# Tuning a nanobody against kinesin light chain

A tryptophan on one helix of the target was the landmark of this binding site, its broad indole ring lying among leucines and a few charged side chains. The target was a kinesin light chain from the leotiomyceta fungi, possibly just one domain of the protein, and the binder was a nanobody. Nothing here was measured at the bench: the structures and all effects on binding were computational predictions.

Target sequence: MANLASTYRDQGQWKDAEELEVQVMETRKRVLGAEHPSTLTSMANLASTLWDQGRWKEAEELEAKEFEICSKVLGPEHPSTLISMNNVAFSWKRQGRDQDALALMEDCLWLQSRILGQDHPGTMSSLSALNKWRMGNL

Starting nanobody: EVQLVESGGGLVQPGGSLTLSCAASGFTSSAPISAWYRQAPGKKRELVAGVLAMDILEYMDSVKGRFTISRDNAKNSVYLQMNSLRAEDTAVYYCAALERGGGEMEYWGQGTLVTVSS

Residues are numbered sequentially along each chain, without an antibody numbering scheme.

In the starting model, five nanobody side chains gathered around the target's Trp110: Ile33 from CDR1, Leu47 from the framework, Leu52 from CDR2, and Leu98 and Met105 from CDR3. The nanobody's Ala53 and Met54 made backbone hydrogen bonds with target Asp107, one helical turn from the tryptophan. Each trial made one or two substitutions in the best design so far, the incumbent, and was compared with it.

## Trial 1: L52V

The CDR2 substitution L52V was predicted to be strongly deleterious. The nanobody's Leu52 had rested against Asp107, Trp110 and Leu111 of the target, whereas the valine variant could not be placed on the target with confidence. Valine is one carbon shorter and branches closer to the backbone, so it may have been unable to fill the same space. The starting design remained the incumbent.

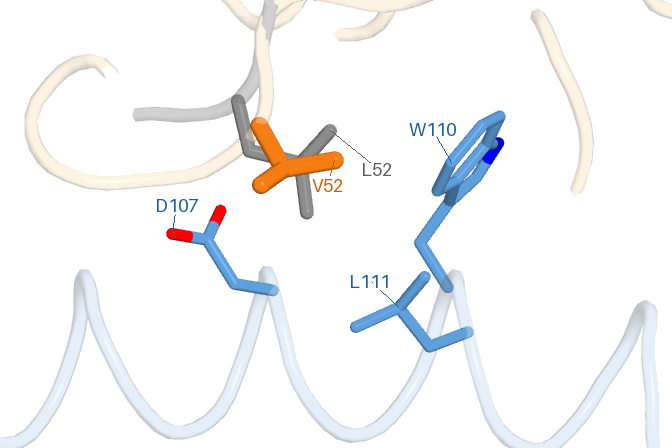
L52V laid onto the incumbent's pose, with the old side chain in gray, the new one in orange, and target Asp107, Trp110 and Leu111 in blue. Only one of the repeated predictions is pictured each time, with dashes for its possible hydrogen bonds; the text follows the consensus of the predictions, so the two can differ.

## Trial 2: I33H and M54L

Together, I33H and M54L had a large deleterious effect in the prediction and were dropped. The nanobody's Ile33 had touched target Trp110, while its Met54 had reached the target's Trp92, Ala103 and Leu104. No reliable complex emerged for the variant. Histidine is more polar than isoleucine, and leucine lacks the reach and flexibility of methionine, so either change or both could have been responsible.

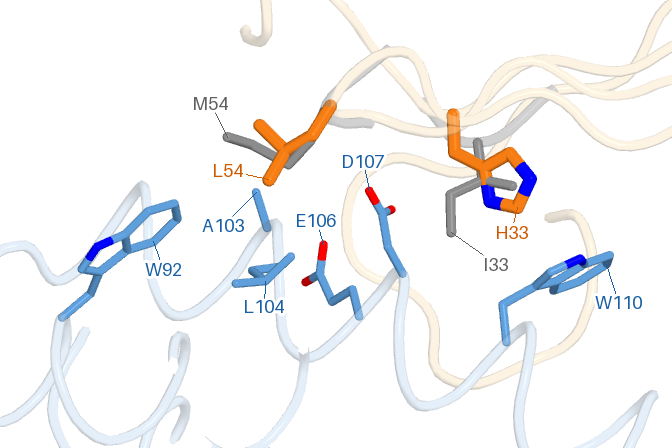
I33H and M54L, with target residues including Trp92, Leu104, Asp107 and Trp110.

## Trial 3: I33R

On its own, I33R was predicted to be highly deleterious, and the incumbent stood. A compact hydrophobic neighbor of target Trp110 became a long, charged one, and the binding arrangement was left uncertain. The target's acidic Glu106 and Asp107 were nearby, but any attraction to them apparently could not replace the fit of isoleucine against the ring.

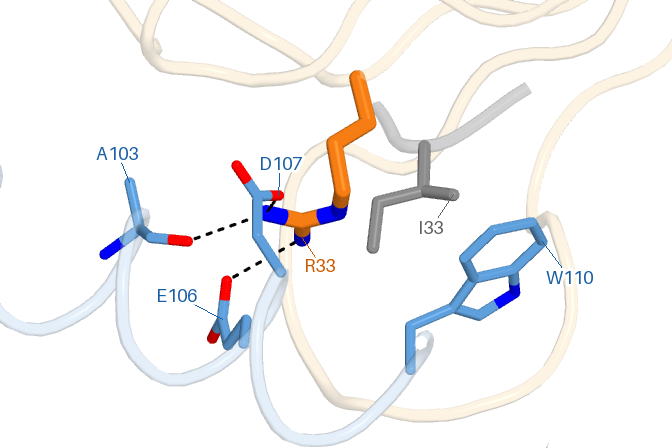
I33R beside target Ala103, Glu106, Asp107 and Trp110.

## Trial 4: Y59R

For Y59R, at the end of CDR2, the prediction was again strongly deleterious. The nanobody's Tyr59 had made no consistent contact with the target, yet the arginine variant had no dependable placement. The contacts did not explain this result, although the tyrosine might have supported the nanobody's own structure. It was retained.

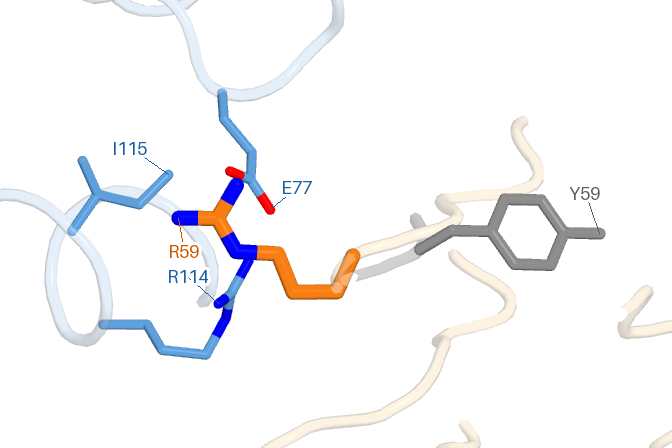
Y59R overlaid on the incumbent's pose, with target Glu77, Arg114 and Ile115.

## Trial 5: G103S

G103S, in CDR3, was predicted to be beneficial. The glycine had only grazed the target's Trp110 and Ser113, while serine lay against target Gln118 and formed a hydrogen bond with it. A small side chain plausibly gave this flexible loop an extra foothold.

Elsewhere, the nanobody's Glu58 gained a hydrogen bond to target Trp110 and stopped packing against target Glu77, while its Leu47 lost contact with the tryptophan. The G103S variant became the incumbent.

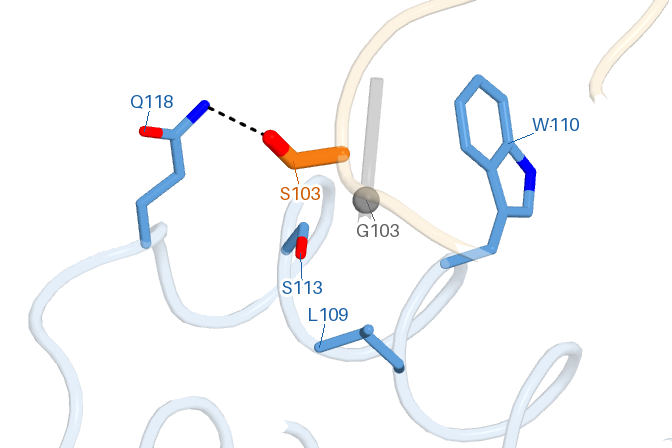
G103S with target Leu109, Trp110, Ser113 and Gln118.

## Trial 6: M105F

M105F came out as strongly deleterious in the model and was not kept. Like methionine, the new phenylalanine lay against target Trp110, but the nanobody's Leu98 lost its contact with that ring and its Glu58 lost the hydrogen bond to it. Packing appeared instead between nanobody Ile33 and target Glu106, and between nanobody Glu58 and target Glu77. Pairing two aromatic rings often works well, but here the rigid phenylalanine may have displaced the tryptophan's other partners.

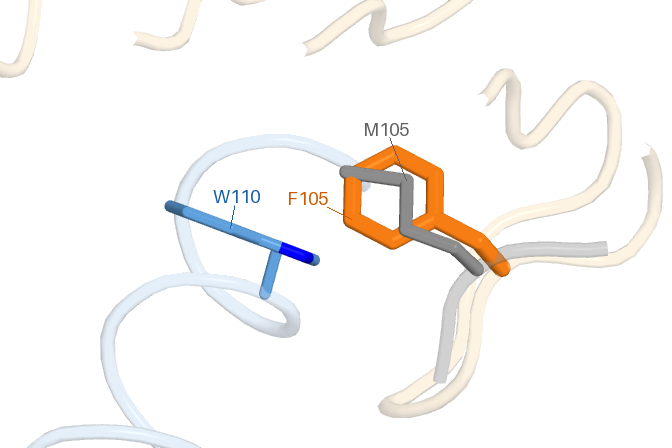
M105F next to target Trp110.

## Trial 7: G102V and M105I

Combining G102V with M105I was predicted to be severely deleterious. The nanobody's Gly102 had brushed target Leu109, Trp110 and Ser113, and its Met105 had leaned on the tryptophan. The variant gave no trustworthy pose and was set aside. Valine could have restricted a bend in CDR3, or isoleucine could have fitted less well than the pliable methionine, but the trial did not separate these possibilities.

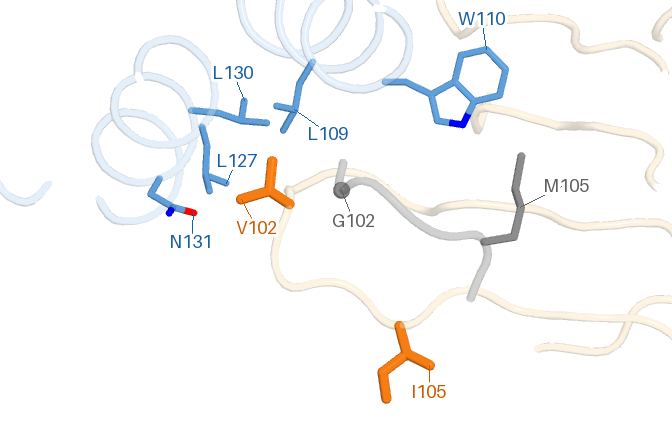
G102V and M105I with target Leu109, Trp110, Leu127, Leu130 and Asn131.

## Trial 8: A53Y and I56M

The CDR2 pair A53Y and I56M was also computed to be strongly deleterious, leaving the incumbent in place. The nanobody's Ala53 had sat against target Ala103 and made a backbone hydrogen bond with target Asp107, while its Ile56 had touched the target's Pro76, Met85 and Asp107. The variant's contacts could not be assigned with confidence. Tyrosine may have been too large so close to the helix, though the methionine could also have contributed.

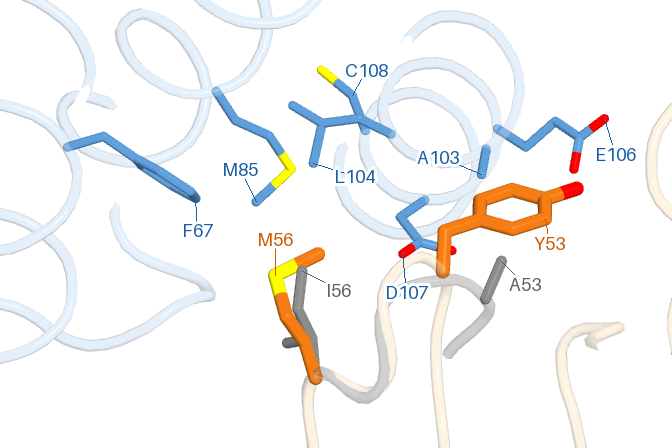
A53Y and I56M laid onto the incumbent's pose, with target residues including Met85, Ala103 and Asp107.

## Trial 9: I33N and E104F

With I33N and E104F, the predicted effect was heavily deleterious, and neither was carried forward. The first put a polar amide in place of a hydrophobic partner of target Trp110. The second replaced a glutamate that had only skimmed target Trp110 and Gln118. The model settled on no convincing complex. Losing the isoleucine was a plausible cause, given I33R, but the phenylalanine's share was unknown.

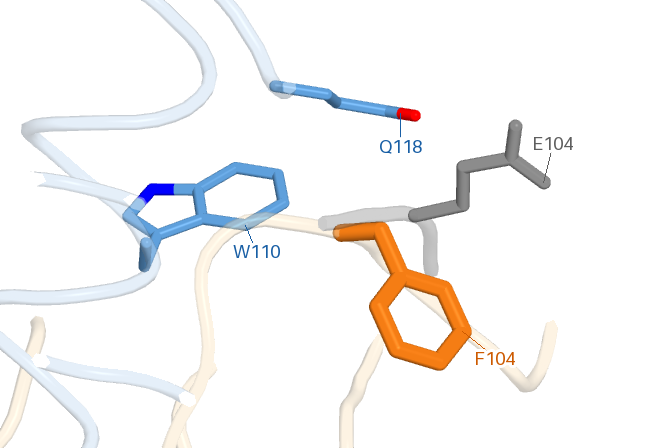
E104F overlaid on the incumbent's pose, with target Trp110 and Gln118.

## Trial 10: E58T

The model predicted E58T to be beneficial. The nanobody's Glu58 had formed a salt bridge with target Arg114 and a hydrogen bond with target Trp110, but it had also held a negative charge close to target Glu77. Threonine hydrogen-bonded to that glutamate and packed against the tryptophan, which also regained its contact with nanobody Leu47.

Relief of the charge repulsion, together with the new packing, seemed to outweigh the lost salt bridge. The new incumbent carried both E58T and G103S.

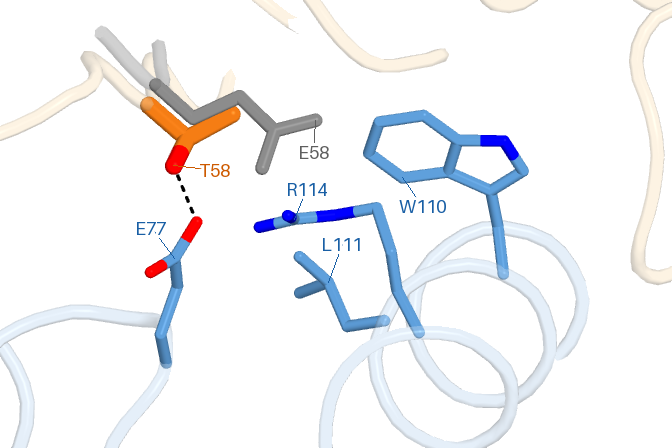
E58T among target Glu77, Trp110, Leu111 and Arg114.

## Trial 11: R100T

R100T was predicted to be roughly neutral. The nanobody's Arg100 had made only glancing contact with target Arg134, whereas threonine formed a backbone hydrogen bond with it. Removing a like charge and adding a bond might sound helpful, but this contact may have been too peripheral to matter much. The incumbent kept its arginine.

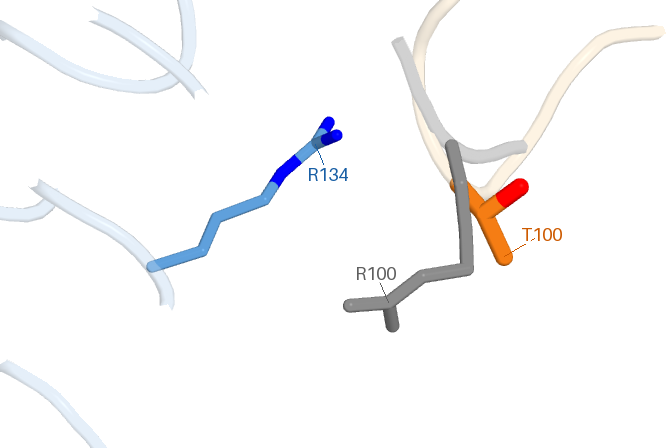
R100T beside target Arg134.

## Trial 12: A53D

A53D had a strongly deleterious predicted effect and was discarded. Alanine had fitted against target Ala103 while making its backbone hydrogen bond with target Asp107, and the aspartate variant had no well-defined binding mode. The position probably offered little room, which would also fit the result for the pair containing A53Y. A negative charge near the target's Glu106 and Asp107 may have added to the cost.

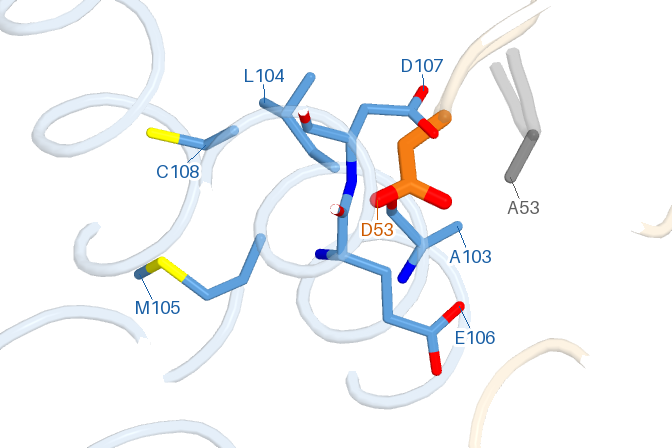
A53D laid onto the incumbent's pose, with target residues including Ala103, Glu106 and Asp107.

## Trial 13: L52F

The prediction for L52F was sharply deleterious, so leucine stayed. It had nestled among target Asp107, Trp110 and Leu111, and with phenylalanine there the nanobody could no longer be positioned reliably. Both a smaller and a larger hydrophobic residue had now fared badly, suggesting that this spot selected for shape as well as hydrophobicity.

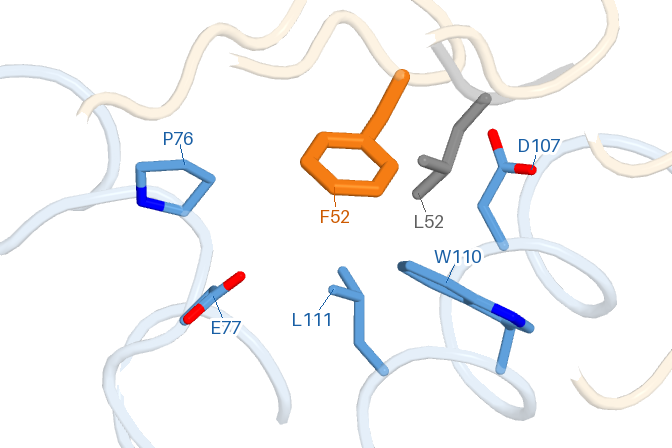
L52F with target Pro76, Glu77, Asp107, Trp110 and Leu111.

## Trial 14: R100N and S103I

Made together, R100N and S103I were predicted to be beneficial. The nanobody's Asn100 formed a backbone hydrogen bond with target Arg134, which the arginine had hardly touched. Its Ile103 gave up serine's hydrogen bond to target Gln118 but spread across more of the target, contacting Leu109, Ser113 and Gln118.

R100T had made the same kind of backbone bond with little effect, so the broader packing seemed the likelier source of the gain. Neither substitution was tested alone, however, and both entered the incumbent.

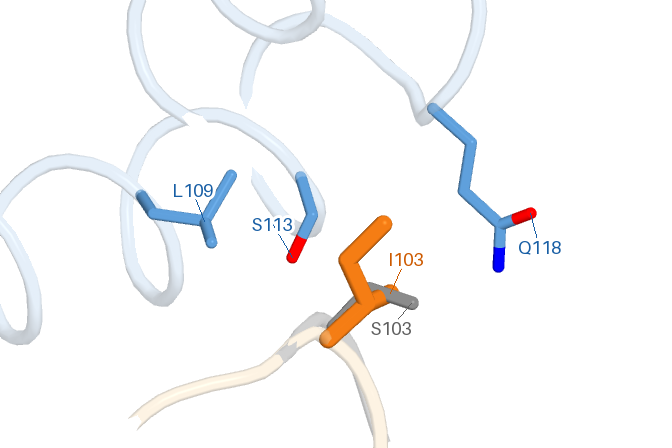
S103I with target Leu109, Ser113 and Gln118.

## Trial 15: I33P

I33P was deleterious in the prediction and was not adopted. Where isoleucine had packed against target Trp110, proline made only faint contact with target Asp107. Three other packing contacts disappeared: nanobody Ala53 with target Ala103, nanobody Met54 with target Asp107, and nanobody Thr58 with the tryptophan. That threonine gained a hydrogen bond to target Arg114. Proline's short ring probably could not reach the indole, and its constrained backbone may have shifted the neighboring CDR2.

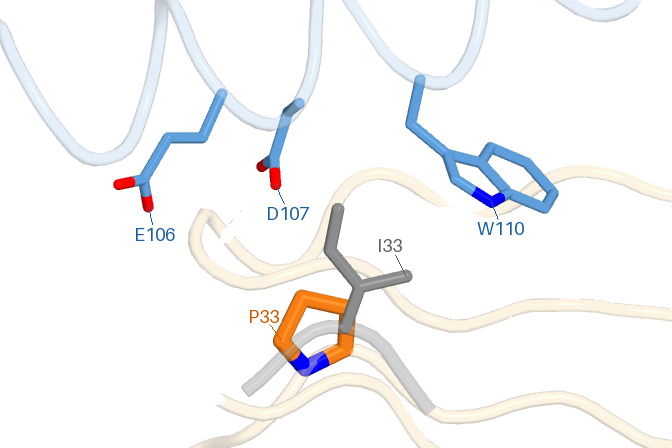
I33P near target Glu106, Asp107 and Trp110.

## The design carrying E58T, R100N and G103I

The best design overall came from trial 14 and was predicted to be far better than the start. It differed by E58T, R100N and G103I, the last reached by way of serine, and its interface was modelled with confidence.

Final nanobody: EVQLVESGGGLVQPGGSLTLSCAASGFTSSAPISAWYRQAPGKKRELVAGVLAMDILTYMDSVKGRFTISRDNAKNSVYLQMNSLRAEDTAVYYCAALENGGIEMEYWGQGTLVTVSS

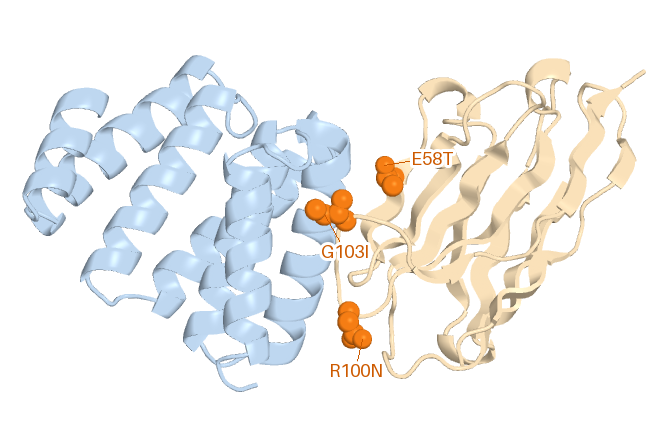
The whole final complex, with the target in pale blue, the nanobody in pale orange, and the side chains from E58T, R100N and G103I as orange spheres.

## What this target wanted from a binder

The predictions favored surrounding the target's Trp110 with nonaromatic, largely hydrophobic side chains: the nanobody's Ile33, Leu47, Leu52 and Met105, joined by Thr58. They also favored a CDR2 lying close enough for backbone hydrogen bonds with target Asp107. In that loop, a small Ala53 fitted against the helix, a flexible Met54 reached target Trp92 and Leu104, and Ile56 covered target Pro76 and Met85.

Around this core, the model preferred a small, uncharged hydrogen-bonding residue at nanobody position 58 to an acid facing target Glu77. In CDR3 it favored isoleucine at 103, lying across target Leu109, Ser113 and Gln118, in combination with asparagine at 100 beside target Arg134.

On the nanobody, the predictions argued against shrinking or enlarging Leu52, placing arginine or proline at 33, an acid at 53 or phenylalanine at 105, and exchanging Tyr59 for arginine. They favored preserving the close fit around the target's Trp110 and Asp107 while adjusting charge and packing at its edges.